# Varying a minibinder against the Tn2501 resolvase TnpR

The target is TnpR, the resolvase of transposon Tn2501, from Pseudomonadota.

Target sequence: MSRAFLYARVSTVEQTAENQIAEAKAAGFAIRPNRIITETISGSVAARQRPEFRRLLDRLEDGDVLVVTKLDRLGRSALDVRATVDALASLGVRLHCLALGGVDLTSWTPALTL

Starting binder sequence: SLFKRRGQRLLLRAVQRYRRAVRNVETVDELLEKQDEADRELGRILKRYGLVPPEFMPPLLQFADVKFRVRDVLEAREARRGGRAGGRRRAQ

The two are predicted to dock like this:
Amino acid sequence: MSRAFLYARVSTVEQTAENQIAEAKAAGFAIRPNRIITETISGSVAARQRPEFRRLLDRLEDGDVLVVTKLDRLGRSALDVRATVDALASLGVRLHCLALGGVDLTSWTPALTL
Amino acid sequence: SLFKRRGQRLLLRAVQRYRRAVRNVETVDELLEKQDEADRELGRILKRYGLVPPEFMPPLLQFADVKFRVRDVLEAREARRGGRAGGRRRAQ
């Protein structure tokens, strides 16, 4: 049985963490409370420099599922987001972005092209 | 392949519609509304393909880049207009 995590980054100009949690549940992801990672931090901070996101990356294992509500939760720039998705794929973690139809974004980085 | 090229073209067109839609937005609420519309369009296209091949990466990154740029502008504008009065802070 795979573990599902939610990463909920919050700023004053976006959804609250509670809204992101509700959205994930409505999409059918059963995420235990201890696997809900919230972080209040500016989106201009690179993903690898975000303390809670870094701790989450250390915690994730092969076969895990990570859910985010929007693509921009994963970095400060398009390049940062790409690096984040590639890192998740290399860990064997499947990434679902709810706003983009919930599709697995890690499928764009197959192991052979890494 | 023609299948992947068609999907890429659909995604690029959706991103271009989003870029035009947000050109003159004045508030974060307007940005988020246009973002939701674009998310739904991109999501419908991606669901049709099921798998996200590498050719779909550039349009999706362009979509993210537009979001980052417009949000930065709107947040800077808000900070100049009213946020300097003190008190409330952006979520950290």
């Amino acid at each position: 049985m795979s573990r599902a995590f939610l990463y909920a980054r919050v700023s004053t100009v976006e959804q609250t963490a509670e809204n992101q949690i509700a959205e994930a549940k409505a999409a059918g992801f059963a995420i235990r409370p201890n696997r809900i990672i919230t972080e209040t931090i500016s989106g201009s901070v690179a993903a690898r420099q975000r303390p809670e996101f870094r701790r989450l990356l250390d915690r994730l294992e092969d076969g895990d599922v990570l859910v985010v509500t929007k693509l921009d939760r994963l970095g400060r720039s398009a390049l940062d987001v790409r690096a984040t998705v590639d890192a998740l794929a290399s860990l064997g973690v499947r990434l679902h972005c709810l706003a983009l139809g919930g599709v697995d974004l890690t499928s764009w980085t197959p192991a052979l092209t890494l | 392949s023609l299948f992947k090229r068609r999907g890429q073209r659909l995604l690029l067109r959706a991103v271009q519609r989003y870029r035009r839609a947000v050109r003159n937005v004045e508030t974060v609420d307007e940005l988020l509304e246009k973002q939701d519309e674009a998310d739904r369009e991109l999501g419908r296209i991606l669901k049709r393909y099921g798998l996200v091949p590498p050719e779909f990466m550039p349009p999706l990154l362009q979509f993210a880049d537009v979001k980052f740029r417009v949000r930065d502008v709107l947040e800077a504008r808000e900070a100049r207009r009213g946020g300097r009065a003190g008190g409330r802070r952006r979520a950290q």

Every structure and effect described here comes from a computer prediction rather than a measurement.

## G43Q

Gly43, in the binder's second helix, grazes the target's Leu100 and Gly101. Carrying G43Q, the binder is predicted to attach far less firmly than the starting design, which remains the current lead. The mutant cannot be placed reliably on the target. Glycine has no side chain, so the helix may lie too close here to admit a long, polar glutamine.

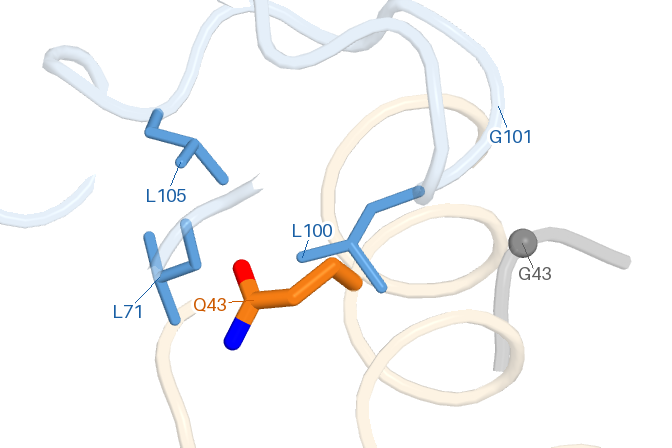
G43Q laid onto the starting pose, with the old residue in gray, the new one in orange, and target residues Leu71, Leu100, Gly101 and Leu105 in blue. In every panel, a dashed line is a polar contact in that particular model; some don't hold up in repeat predictions, and the text doesn't count them.

## D65S

Asp65, in the binder's third helix, makes only light contact with the target's Ala78. With D65S, the modelled hold on the target loosens greatly, and no dependable binding arrangement emerges. So faint a contact does not explain so large a loss.

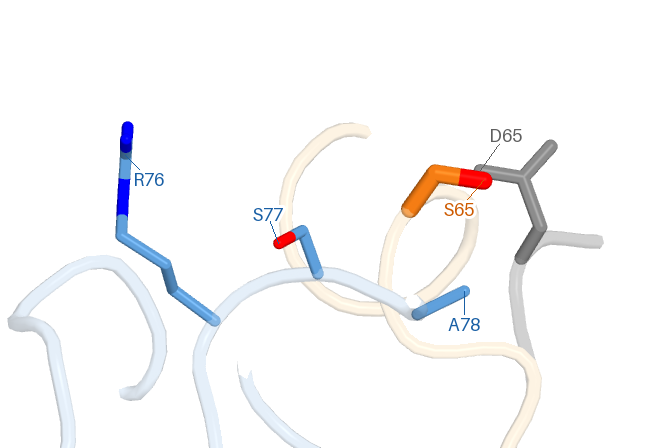
D65S laid onto the starting pose, near target residues Arg76, Ser77 and Ala78.

## R90K

Arg90 lies in the binder's C-terminal tail and has no lasting contact with the target. If the binder takes on R90K, its predicted engagement is roughly preserved. The lysine rests against the target's Thr12, but this swap between positive side chains seems to add little, and it is not kept.

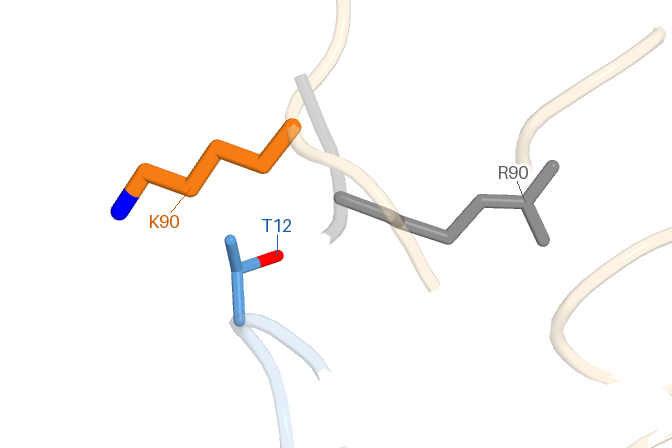
R90K beside the target's Thr12.

## D36I

Asp36, in the binder's second helix, forms a salt bridge with the target's Lys70. Carrying D36I, the binder is expected to attach much less firmly, and its position becomes uncertain. Isoleucine cannot pair with a charge, so the likely cost is leaving the lysine facing a hydrocarbon where it had a negative partner.

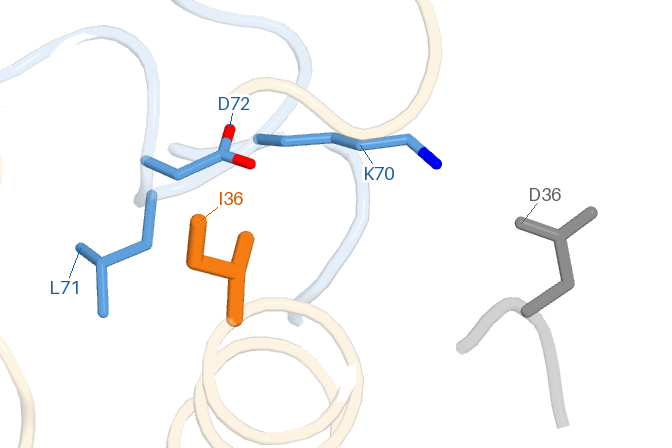
D36I laid onto the starting pose, near target residues Lys70, Leu71 and Asp72.

## L60F

Leu60, in the binder's third helix, sits against the target's Trp108. With L60F, the computed hold loosens sharply, leaving no trustworthy placement. Both side chains are hydrophobic, which suggests a problem of shape: a broad, rigid ring may not fit where leucine does.

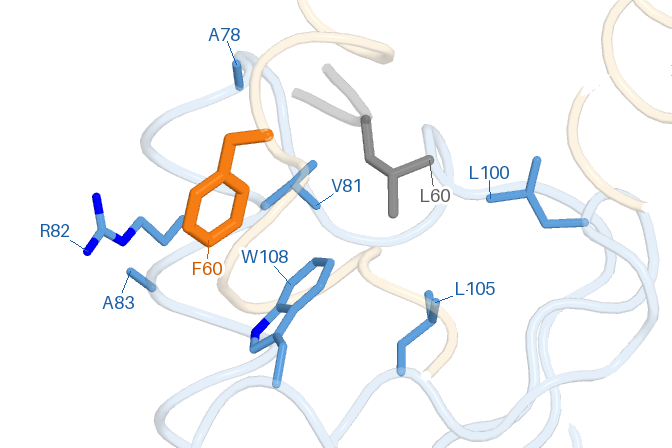
L60F laid onto the starting pose, among target residues including Val81, Arg82, Leu100 and Trp108.

## V52Y

Val52, in the loop between the binder's second and third helices, nestles against the target's Val103 and Trp108. Its backbone also hydrogen-bonds to the target's Ser107 and to the backbone of Trp108. If the binder takes on V52Y, its engagement is predicted to be severely impaired. No clear binding mode remains, perhaps because the bulky ring displaces the loop without offering another good fit.

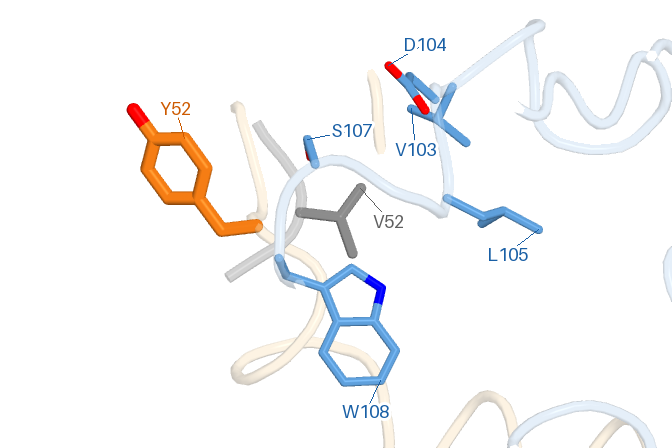
V52Y near target residues Val103, Ser107 and Trp108.

## L61A

Leu61, in the binder's third helix, touches the target's Ala78 and Arg82. Carrying L61A, the binder attaches less firmly in the prediction. Alanine still meets Ala78 but falls short of Arg82, and the binder's Val52 loses its backbone hydrogen bonds. The binder's Phe56 and Leu60 gain contacts with the target's Leu105 and Leu100, respectively, but these apparently cannot make up for the reach of leucine.

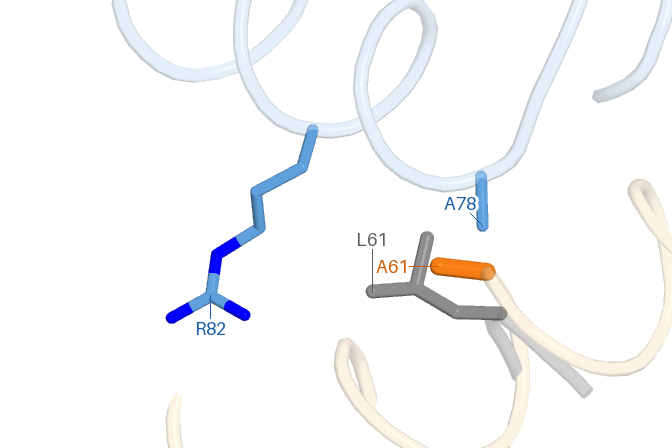
L61A beside target residues Ala78 and Arg82.

## D39R and M57F

The binder's Asp39, in the second helix, lies against the target's Ala99, while its Met57, in the third, meets the target's Arg82 and Trp108. With D39R and M57F, the predicted hold loosens drastically, and the complex has no reliable structure. A reversed charge near the target's Lys70 could be responsible, as could a stiff ring replacing flexible methionine. This mutant cannot separate the two.

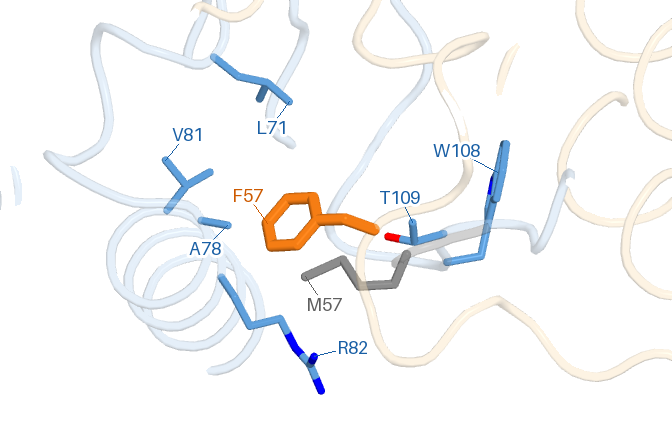
M57F among target residues including Val81, Arg82 and Trp108.

## F68V

Phe68, in the binder's third helix, spreads across the target's Asp72, Gly75, Arg76, Ser77 and Val81. If the binder takes on F68V, its engagement is expected to be impaired. The mutant's placement is uncertain, but valine is probably too short to cover the surface under the ring. The starting design is still the current lead.

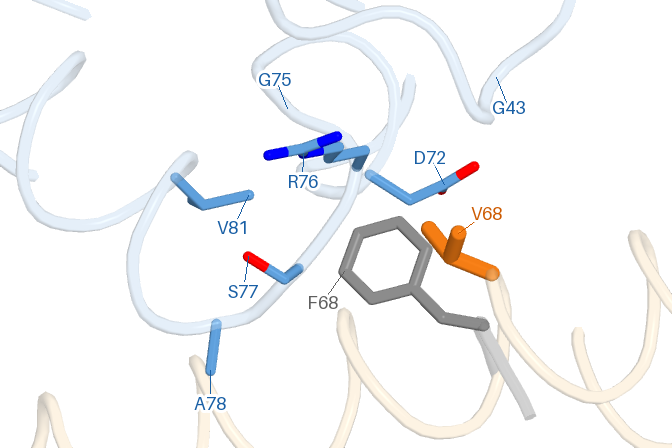
F68V near target residues Asp72, Gly75, Arg76, Ser77 and Val81.

## V52R and R90A

The binder's Val52 ties its loop to the target's Val103, Ser107 and Trp108, whereas Arg90 in its tail has no regular partner. Carrying V52R and R90A, the binder is predicted to attach far more firmly, and this mutant becomes the current lead.

The binder shifts on the target. Its Arg52 only brushes the target's Leu112, and its Ala90 makes no consistent contact. Meanwhile, binder Pro53 gains packing against target Thr106 and Ser107, and binder Asp39 against target Leu100. The benefit plausibly comes from this new seating more than from the new side chains' own contacts, and neither change can be credited alone.

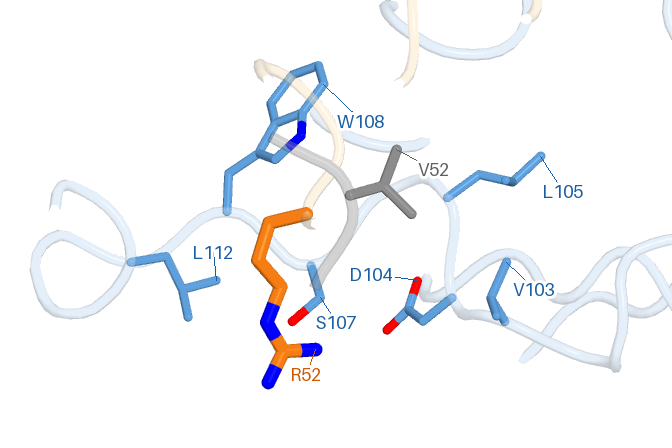
V52R with target residues including Val103, Ser107, Trp108 and Leu112.

## F56Y

In the current lead, Phe56 of the third helix leans on the target's Leu105. With F56Y, the modelled hold loosens. Tyrosine keeps that contact and adds a hydrogen bond to the backbone of target Asp104. Elsewhere, binder Asp39 trades its contact with target Leu100 for a salt bridge to Lys70, and binder Leu60 parts from target Leu71. Polar groups must shed water to pair up, so the new bonds may not repay the lost packing.

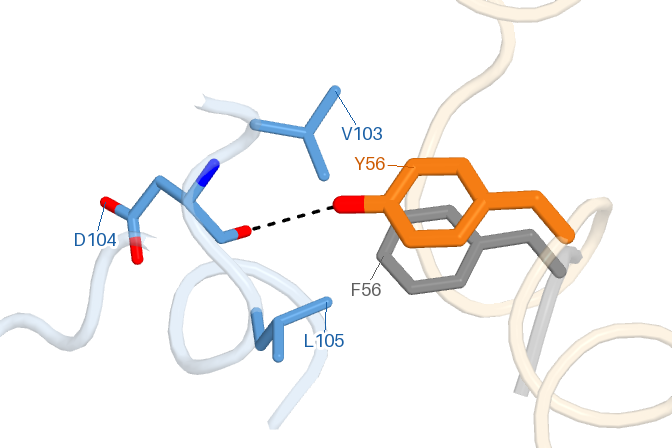
F56Y beside target residues Val103, Asp104 and Leu105.

## P53T

Pro53, at the start of the binder's third helix, fits against the target's loop from Leu105 to Trp108. If the binder takes on P53T, its computed engagement is greatly impaired. Threonine merely skims Trp108, and the binder moves. Its Arg71 and Glu75 gain hydrogen bonds to the target's Gly43 and Ser42, while its Gln35 loses one to the target's Asp72. Proline's ring probably supplies both a compact packing surface and a fixed backbone shape.

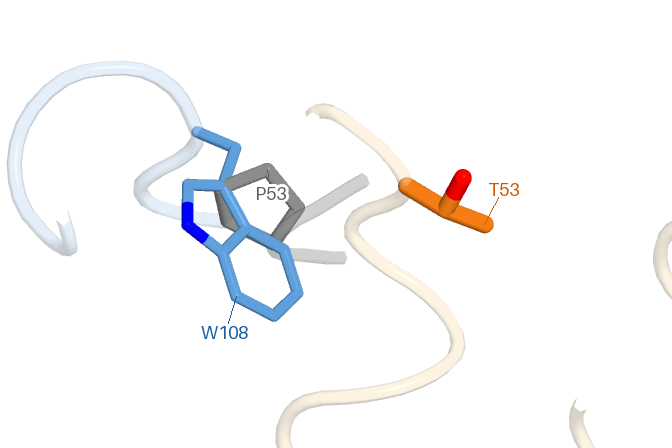
P53T near the target's Trp108, with the earlier binder laid onto the new pose.

## G43A

Gly43, in the binder's second helix, still makes only glancing contact with the target's Leu100 and Gly101. Carrying G43A, the binder is expected to attach more firmly, and the change joins the current lead. The new methyl group settles against Leu100. Binder Asp39 gains a salt bridge to target Lys70, though some packing is lost, including that of binder Lys47 with target Gly101. Alanine likely fills a gap too small for glutamine, and it also favors a helix more than glycine does.

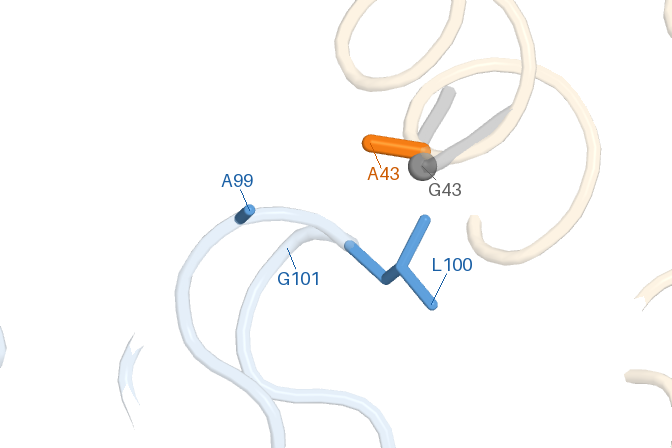
G43A beside target residues Ala99, Leu100 and Gly101.

## K67F

Lys67, in the binder's third helix, lies along the target's Asp72 and forms a salt bridge with it. With K67F, the predicted hold tightens, making this mutant the current lead. Phenylalanine stays against Asp72 without the charge pair, and the bridge from binder Asp39 to target Lys70 also disappears. In return, binder Ala64 reaches target Ala78, and binder Arg71 hydrogen-bonds to the backbone of target Gly43. A closer fit along the third helix seems to outweigh the lost salt bridges.

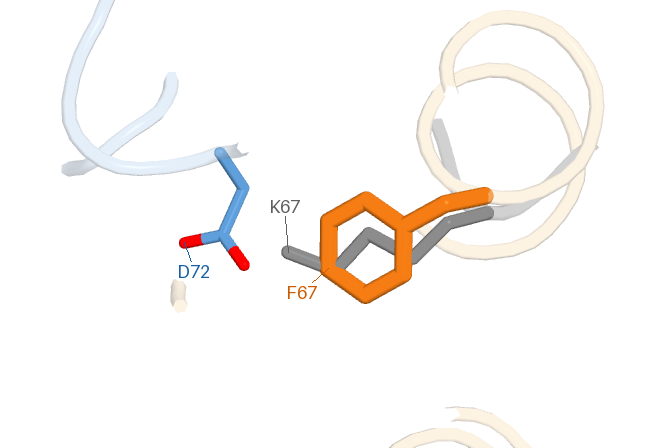
K67F beside the target's Asp72.

## A43L

Ala43, in the current lead's second helix, rests on the target's Leu100. If the binder takes on A43L, its engagement is predicted to be strongly impaired. Leucine touches both Leu100 and Gly101 of the target, but the binder's Gln35, Leu46 and Pro53 lose their respective contacts with the target's Asp72, Val103 and Leu105. As with glutamine, a large side chain here probably wedges the surfaces apart.

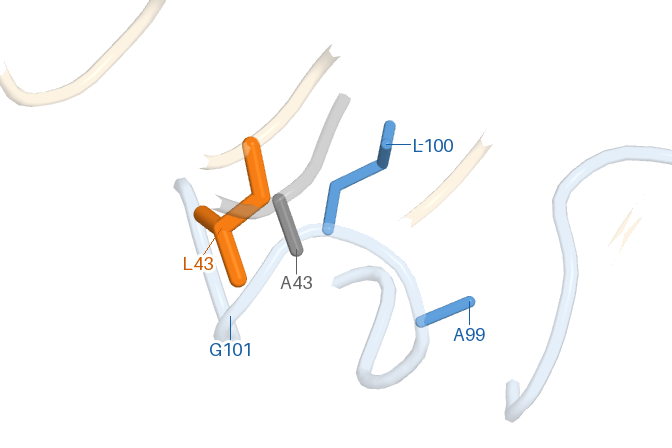
A43L beside target residues Ala99, Leu100 and Gly101.

## L42F and Q92H

Leu42, in the binder's second helix, contacts the target's Leu100, and the binder's terminal Gln92 hydrogen-bonds through its backbone to the target's Arg9. Carrying L42F and Q92H, the binder is expected to attach with about equal firmness, and neither change is kept. Phenylalanine only grazes Leu100, histidine finds no stable partner, and binder Gln35 and Ala90 lose contacts with target Asp72 and Ser42. These interactions may matter little, although the two changes could also offset each other.

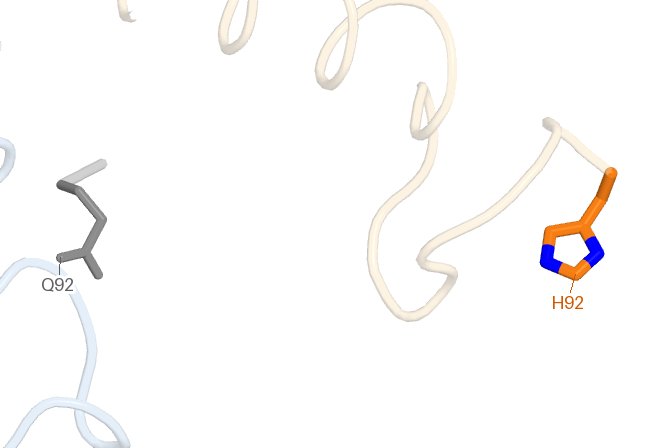
Q92H with the earlier binder laid onto the new pose and no target residue close enough to draw.

## A90N

In the current lead, Ala90 of the tail touches the target's Ser42, and its backbone hydrogen-bonds to the target's Ser11. With A90N, the computed hold is essentially unchanged, so alanine stays. Asparagine retains just a faint contact with Ser11. Together with R90K, this suggests that the side chain at this position has little influence.

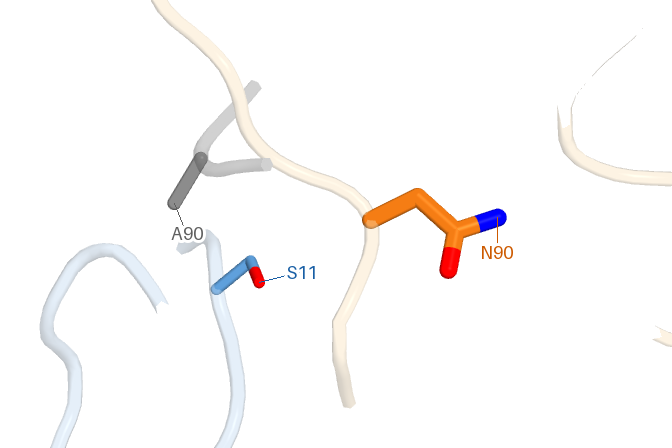
A90N near the target's Ser11, with the earlier binder laid onto the new pose.

## P53E

Pro53, opening the binder's third helix, now meets the target's Leu105, Ser107 and Trp108. If the binder takes on P53E, its modelled engagement is impaired. Glutamate keeps the Trp108 contact and forms a salt bridge with the target's Arg82, but gives up the rest of the loop. Binder Arg71 also loses its hydrogen bond to target Gly43. As with threonine, the substitute apparently cannot match proline's shape and rigidity.

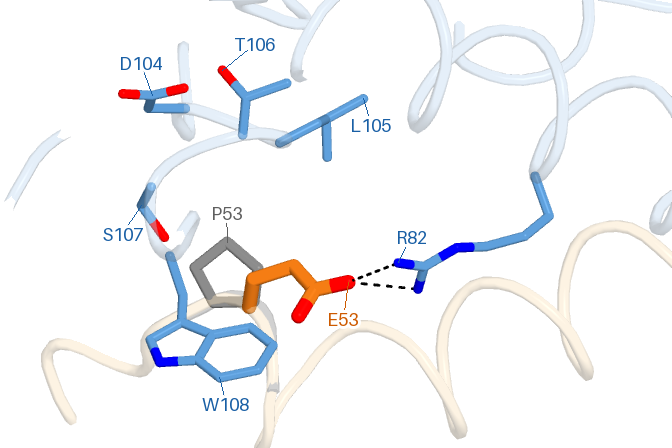
P53E among target residues including Arg82, Leu105, Ser107 and Trp108.

## The final design

The best design is the mutant obtained with K67F, which also carries V52R, R90A and G43A. It is predicted to bind far more firmly than the starting design, and its interface is modelled with confidence.

Final binder sequence: SLFKRRGQRLLLRAVQRYRRAVRNVETVDELLEKQDEADRELARILKRYGLRPPEFMPPLLQFADVFFRVRDVLEAREARRGGRAGGRRAAQ

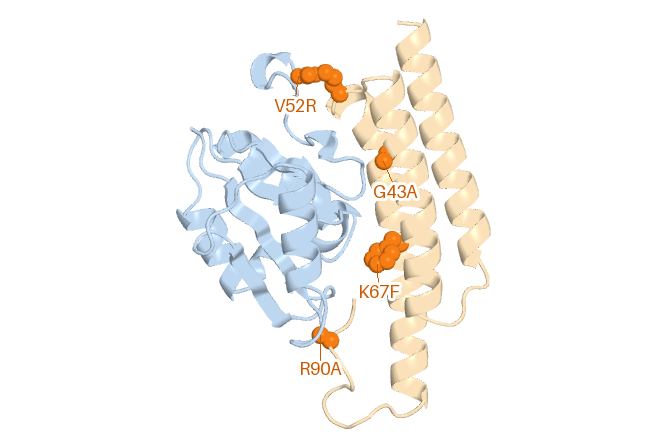
The whole final complex, with the target in pale blue, the binder in pale orange and the side chains that differ from the start as orange spheres.

## What this target wants from a binder

The predictions favor two binder helices fitted closely against the target, largely through nonpolar side chains. On the second helix, Leu42, Ala43 and Leu46 cover the target's Leu100 and Val103, and position 43 does best with alanine, ahead of glycine. Nearby, the binder's Asp36 supplies a negative partner for the target's Lys70.

On the third helix, the predictions favor proline at 53 and phenylalanine at 56 against the target loop around Leu105. Leucines at 60 and 61 reach the target's Leu71, Leu100 and Arg82, and phenylalanines at 67 and 68 cover the surface around its Asp72. The binder's Asp65 is worth keeping for reasons the contacts do not reveal. Its Arg52 is favored as tested, together with Ala90, although the tail otherwise appears tolerant.

The predictions disfavor long side chains at binder position 43, tyrosine at 52 or 56, phenylalanine at 60, smaller residues at 61 or 68, and D39R combined with M57F. They also argue against giving up close packing for an extra hydrogen bond or salt bridge.